The target is an adenine methyltransferase, an enzyme that adds a methyl group to adenine bases. The sequence shown may be a single domain of the protein.

Target sequence: MPFPKKKYQIIYADPAWTFRTYSSKGQKRSAIRHYNTLSINDICNLPISDISDDNCTLFLWAIDTMLPEAFRVIEEWGFTYKTVGFTWVKQNINSDGYFTGMGYWTRCNPEQCLLATKGKPKRISKSVKQLVISKRQEHSKKPDIIRDNIVELCGDKTRIELFARQRVDGWDSWGDEI

Starting design, a 68-residue minibinder: QLNEYEIARRFERSAWQAYKEINKANPGKSKAERAAMFRAAVREIMARVGYPDDDEFVDDKVEDYFGR

Predicted starting complex, target first:
Amino acid sequence: MPFPKKKYQIIYADPAWTFRTYSSKGQKRSAIRHYNTLSINDICNLPISDISDDNCTLFLWAIDTMLPEAFRVIEEWGFTYKTVGFTWVKQNINSDGYFTGMGYWTRCNPEQCLLATKGKPKRISKSVKQLVISKRQEHSKKPDIIRDNIVELCGDKTRIELFARQRVDGWDSWGDEI
Amino acid sequence: QLNEYEIARRFERSAWQAYKEINKANPGKSKAERAAMFRAAVREIMARVGYPDDDEFVDDKVEDYFGR
Repeated sequence: MPFPKKKYQIIYADPAWTFRTYSSKGQKRSAIRHYNTLSINDICNLPISDISDDNCTLFLWAIDTMLPEAFRVIEEWGFTYKTVGFTWVKQNINSDGYFTGMGYWTRCNPEQCLLATKGKPKRISKSVKQLVISKRQEHSKKPDIIRDNIVELCGDKTRIELFARQRVDGWDSWGDEI
Repeated sequence: QLNEYEIARRFERSAWQAYKEINKANPGKSKAERAAMFRAAVREIMARVGYPDDDEFVDDKVEDYFGR
């Protein structure tokens, strides 16, 4: 799917952090192998510079076990990591408790949306909170309120969602699930 | 050779799907009956992805989807 021919001041992304392991014997790739997966190298090589304004804010969902990869993506996209923009604490679907995630050390819960910048984008609101607590909906869906929080923080600027799973008013969308 | 993230992601996707399928196929069963079916499904999914048996984790998942 080609990128739009447009520059954005806000980029919001939730990549599929899935790695395909290639055989050491140099197995021939098939089209089926690539339909629904991107390697970390493929993500890094996306031509983000074609769509990023000179002053741009990036919001990138990451997973805890792949934080090093997320920082590499930020760097390869030409951005400088600044902070965790949002921390989503997940509540249970049908009870008052907090989500208990599968884990090999701790039982995981929160998801982090990293904040990075290119150039000198400016904050509009000083009062947007990092902590977001909400119930899960469908598996892996991020809270819709994050888009509103981004706009409150950064202002009503040109904005795109990468790896989008739905179209949302006020956002351009790029992804193979729309 | 799935990494920890992929194992967890497959588990959560499968659990969500099992929840939907159990509810769709069993509209005449009580919440407690459907929760018991879900508990069994969670254990099977854990075994399938190679995650060790863990009664407390299973309890938490059943409470997550069906309440107490």

The site is made of loops. Target M102 is surrounded by binder A8, F11, Y51 and F57, while binder W16 lies against target I93, Q137 and E138. The binder's third helix follows the target loop containing N92 and T100, and binder D54 and D64 form salt bridges with target R107 and R136, respectively.

Nothing here is measured in a laboratory: structures and outcomes alike are computed predictions. Each trial makes several replacements in the best design so far, called the reference, and is compared with it.

## Trial 1

A8L/W16H/F57L ranks far lower than the starting design. Both new leucines still meet target M102, but the histidine keeps only target E138, giving up I93 and Q137. The salt bridge from binder D54 and the hydrogen bonds to target T100 also disappear. Shrinking two aromatic side chains probably loosens the fit.

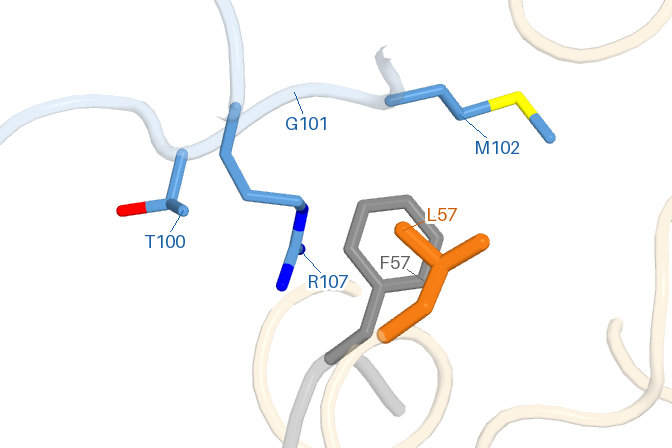
F57L is shown with target T100, M102 and R107, the old side chain in gray, the new one in orange and the target residues in blue. Throughout, dashed lines are the polar contacts of just the one model drawn; a bond that most other predictions lack is treated as absent in the text.

## Trial 2

With E4L/Y51N/D54Q, the modelled interface deteriorates sharply. In the reference, binder Y51 rests against target M102 and Y104 and hydrogen-bonds to the G103 backbone, whereas asparagine only grazes M102. Neutral Q54 loses the salt bridge to target R107. Since L4 still meets target Y104, the other two replacements are the likelier causes.

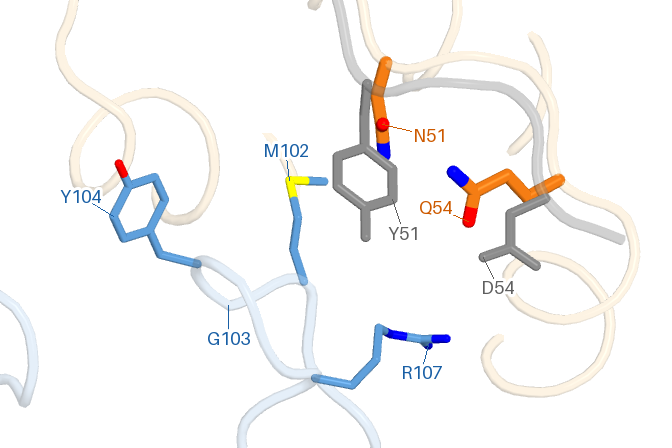
Y51N/D54Q is shown with target M102, G103, Y104 and R107.

## Trial 3

Y5F/W16F/F57L is a poorer predicted binder. Each replacement is hydrophobic but smaller, and each drops a target partner: F5 loses W17, F16 loses Q137, and L57 loses T100. Hydrophobic character alone appears insufficient to preserve the fit.

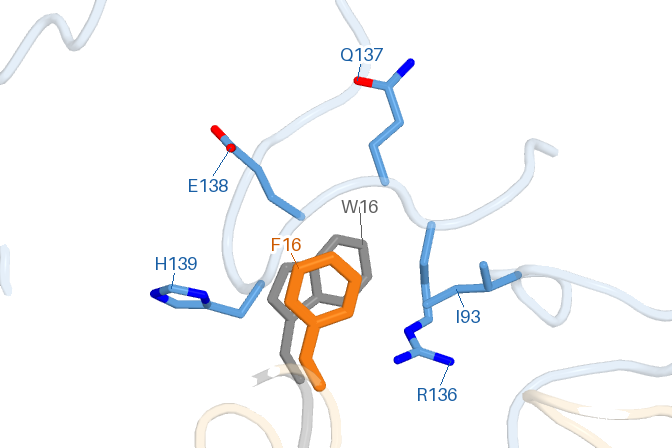
W16F is shown beside target I93, Q137 and E138.

## Trial 4

R9F/F57D/D64E/Y65H ranks much lower. The binder shifts, and D57 trades packing against target T100 and M102 for a salt bridge to R107, which binder D54 loses. E64 keeps the bridge to target R136, H65 leaves target I93, and F9 only brushes target S140. The new charge pairing seems a poor substitute for aromatic packing.

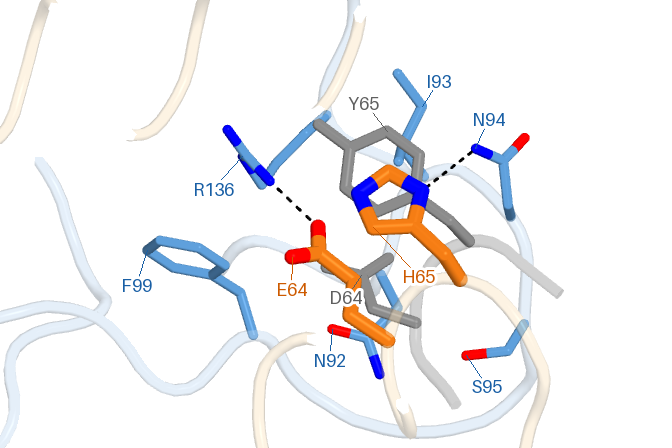
D64E/Y65H is shown with target N92, I93, N94, S95 and R136.

## Trial 5

The modelled interface deteriorates greatly with E4M/E6N/R13H/Y51L. Binder L51 retains target M102 but loses Y104 and, lacking a hydroxyl, the hydrogen bond to G103. M4 and N6 make only faint contact, while H13 gains target H139. As in trial 2, the missing tyrosine is a plausible cause.

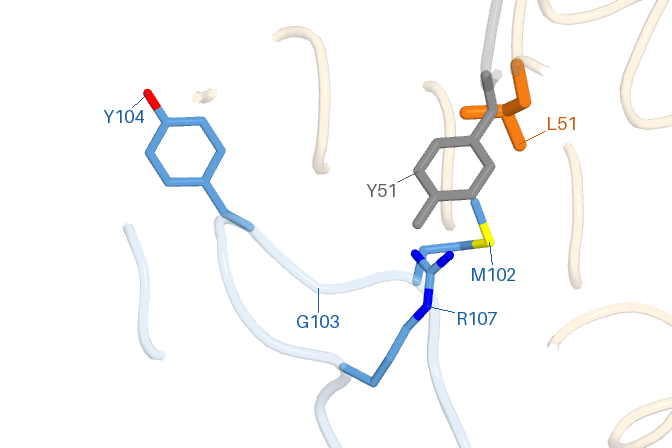
Y51L is shown beside target M102, G103 and Y104.

## Trial 6

W16H/F57S/D60T gives a far poorer predicted binder. It cannot be placed reliably on the target, so its contacts are unknown. The replacements remove the large rings that cover target I93 and M102, along with an aspartate that hydrogen-bonds to target T100, probably weakening both patches at once.

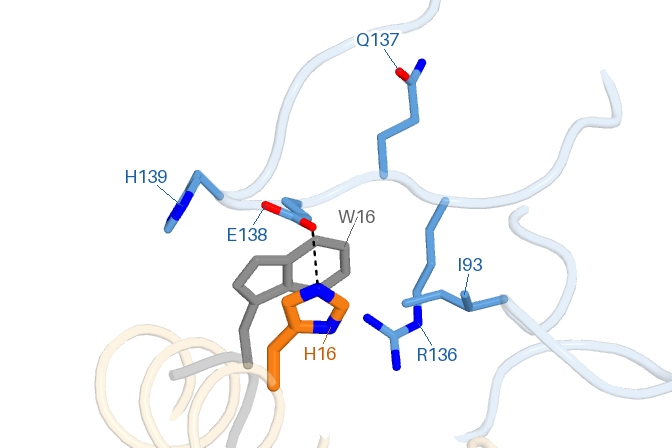
W16H is shown with target I93, Q137 and E138.

## Trial 7

E4Y/E12L/D64H also ranks far lower, and no dependable binding position emerges. In the reference, E4 meets target Y104, E12 meets target F99, and D64 bonds to target R136 and the I93 backbone. Histidine lacks the negative charge that suits R136, which may account for part of the loss.

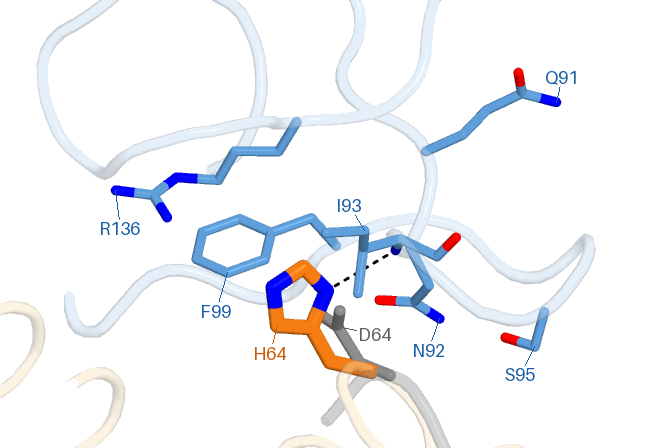
D64H is shown with target N92, I93 and R136.

## Trial 8

With I7M/F57H/E63R/D64S, the modelled interface deteriorates severely, and the binder's placement is uncertain. Binder I7 has little contact to lose, but F57 and D64 have much more. Removing two acids and adding an arginine plausibly makes the third helix a worse match for positively charged target R136.

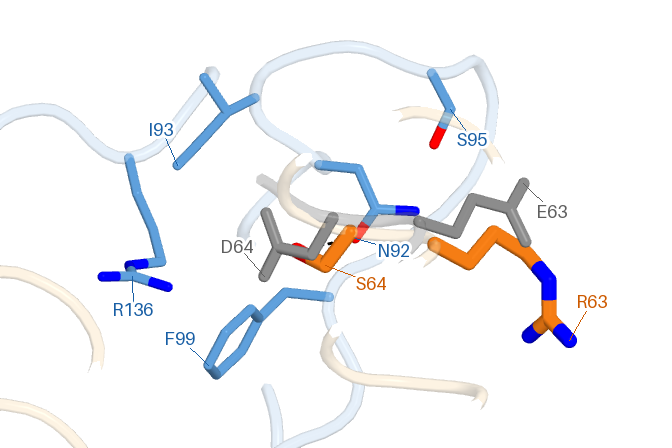
E63R/D64S is shown beside target N92, S95 and R136.

## Trial 9

W16F/K61G/Y65E is a much poorer predicted binder, again without a trustworthy placement. Binder W16 and Y65 both lean on target I93 in the reference, and K61 hydrogen-bonds to the target T100 backbone. The replacements may weaken these contacts, and glycine may also destabilize the helix.

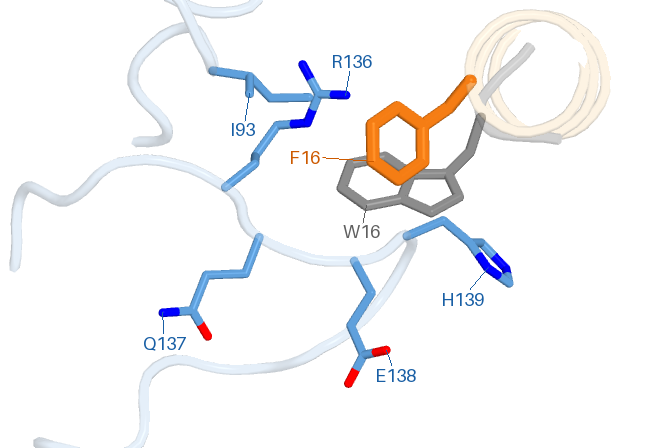
W16F is shown with target I93, Q137 and E138, the variant laid onto the earlier design's pose.

## Trial 10

R13N/Y19H/E56K ranks higher and becomes the reference. The contacts do not explain the gain. Binder N13 only grazes target H139, H19 gives up the tyrosine's hydrogen bond to target N94, and position 56 has no lasting contact before or after. That hydrogen bond appears dispensable.

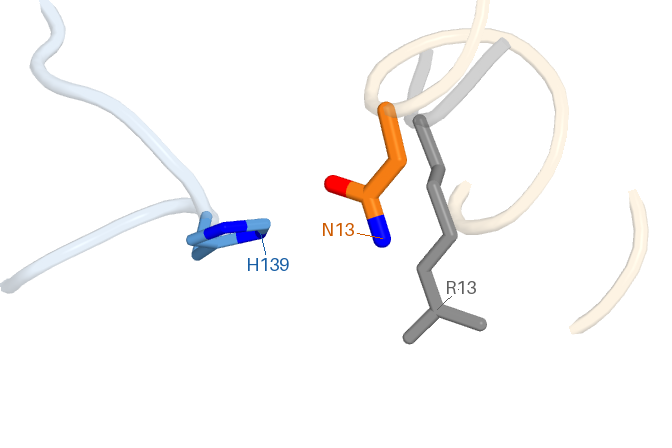
R13N is shown beside target H139.

## Trial 11

Against the new reference, W16Y/R48E/F57L ranks far lower. Binder Y16 loses target Q137, L57 loses target T100, and E48 finds no steady partner. Binder Y51 and D54 also lose their bonds to target R107, and new salt bridges elsewhere do not compensate. As in trials 1 and 3, the smaller side chains at 16 and 57 are the likely cause.

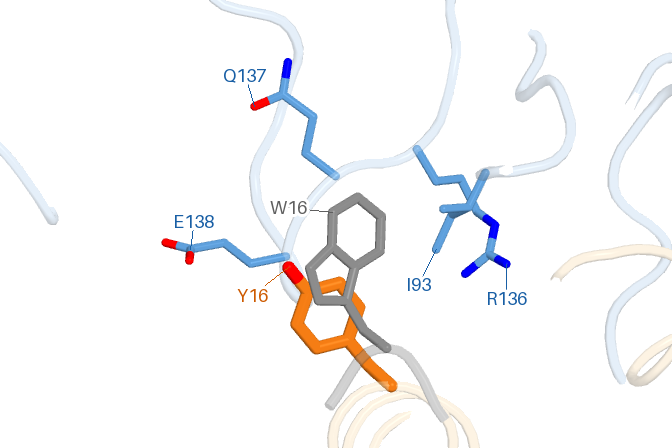
W16Y is shown with target I93, Q137 and E138.

## Trial 12

With R10I/Q17D/H19W/R48E, the modelled interface improves, and all four replacements are carried forward. Binder D17 hydrogen-bonds to target H139, W19 lays its broad ring against target I93, and E48 now meets target A31. I10 skims target A31, I32 and Y35, while binder N13 and W16 settle against H139.

The gain probably comes from widening the interface through positions that had little or no contact. No single replacement can be credited, and R48E also appears in the unsuccessful trial 11.

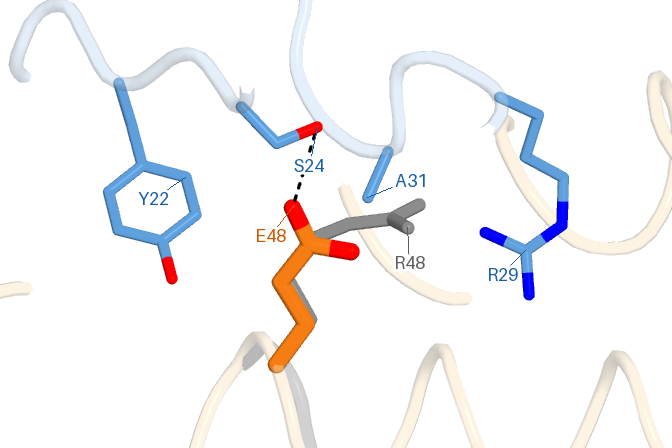
R48E is shown with target Y22, R29 and A31, the old binder laid onto the new pose.

## Trial 13

W16V/A41D/F57Q/K61F is a poorer predicted binder. Valine reaches only target E138, abandoning I93, Q137 and H139. Binder Q57 gains a hydrogen bond to target R107 and F61 meets target F99, but both lose T100, and D41 stays out of contact. The new interactions apparently fail to make up for those removed.

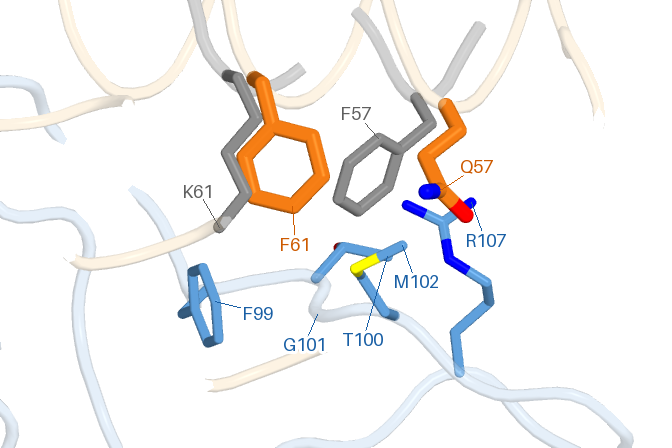
F57Q/K61F is shown with target F99, T100, M102 and R107.

## Trial 14

L2R/E12I/A41L ranks lower. Binder I12 meets target F99 as the glutamate does, R2 loses only a faint contact with target R20, and L41 has no steady partner. These small changes leave the result unexplained.

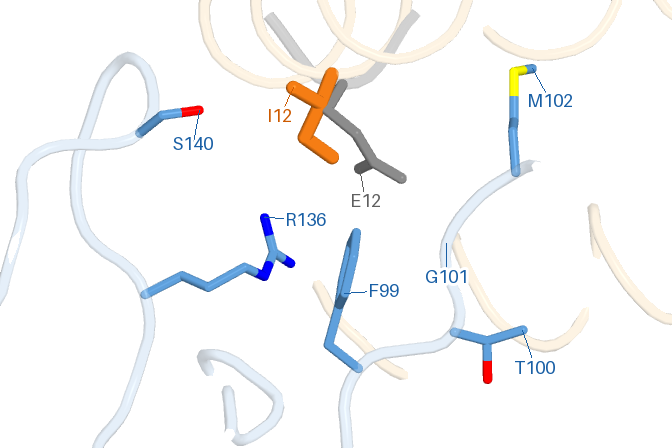
E12I is shown beside target F99, R136 and S140.

## Trial 15

Q1E/L2F/E12R/A18S makes the modelled interface deteriorate sharply, despite added contacts. Binder E1 keeps its backbone bond to target R20, F2 nestles against target R20, Y22 and I32, and S18 hydrogen-bonds to target R29. Binder R12 retains target F99 and bonds to S140, but brings a positive charge close to target K90. That repulsion may outweigh the gains.

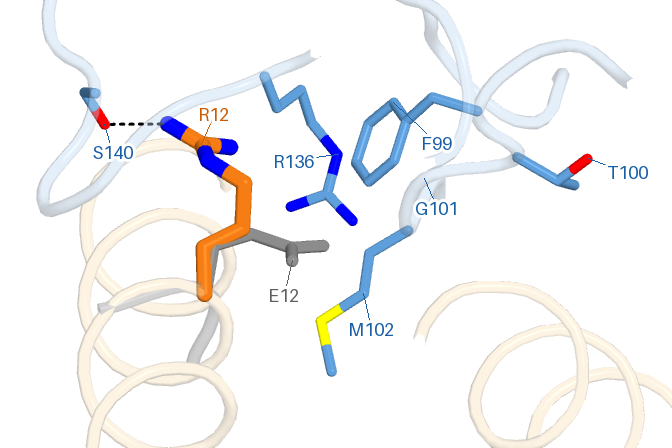
E12R is shown with target F99, R136 and S140.

## Trial 16

Q1L/E6D/E63F/F66M ranks lower than the reference. Binder D6 still meets target F19, and F63 keeps its backbone bond to target S95 while adding packing there. However, L1 loses the backbone bond to target R20, M66 loses a slight contact with target N94, and binder W19 leaves target I93. These scattered losses may add up.

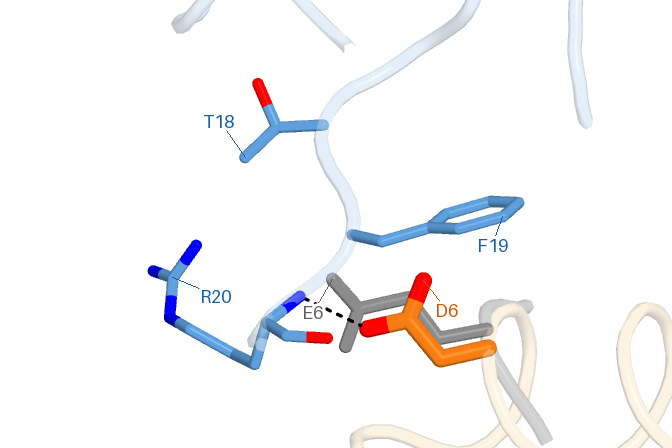
E6D is shown beside target T18, F19 and R20.

## Trial 17

I7Q/N13H/M46A/K61S yields a poorer predicted binder. H13 adds hydrogen bonds to target S140 and the H139 backbone, while positions 7 and 46 have little contact either way. S61 escapes the like charge of target R136 but loses the bond to the T100 backbone. Binder F57 also leaves T100 and D54 loses its salt bridge, suggesting that this region loses more than H13 gains.

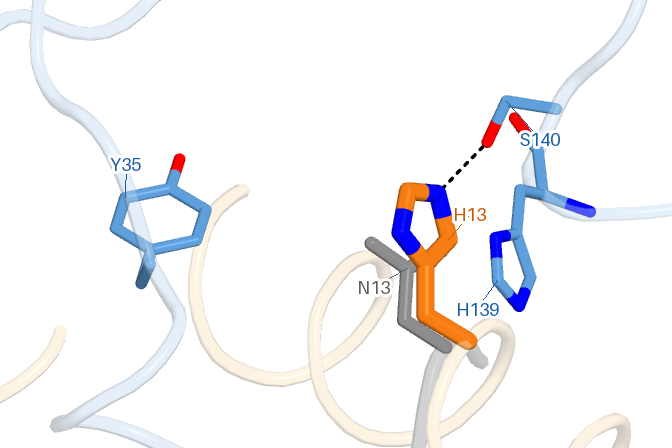
N13H is shown with target Y35, H139 and S140.

## What the target wants from a binder

The best design is that of trial 12, which ranks far higher than the start and differs from it by R10I/R13N/Q17D/Y19W/R48E/E56K.

Final sequence: QLNEYEIARIFENSAWDAWKEINKANPGKSKAERAAMFRAAVREIMAEVGYPDDDKFVDDKVEDYFGR

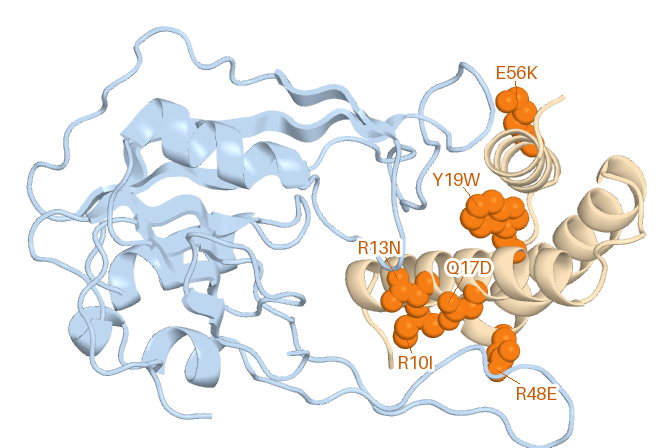
The final complex is shown with the target in pale blue, the binder in pale orange and the side chains that differ from the start as orange spheres.

The predictions favor aromatic side chains over two hydrophobic patches. Binder F11, Y51 and F57, together with small A8, surround target M102, while binder W16, W19 and Y65 cover target I93. Around these patches, they favor acidic D54 and D64 opposite target R107 and R136, E12 beside target F99, and K61 reaching the target T100 backbone. The improved designs keep the original core and alter its rim, where binder N13 and D17 come to meet target H139 and E48 meets target A31.

The predictions disfavor smaller side chains at binder positions 16, 51 and 57, removal of the acids at 12, 54 and 64, and a positive charge at 12. Because every trial combines replacements, these preferences are inferred from patterns. Added contacts seem to help only while the central packing and charge pairing remain intact.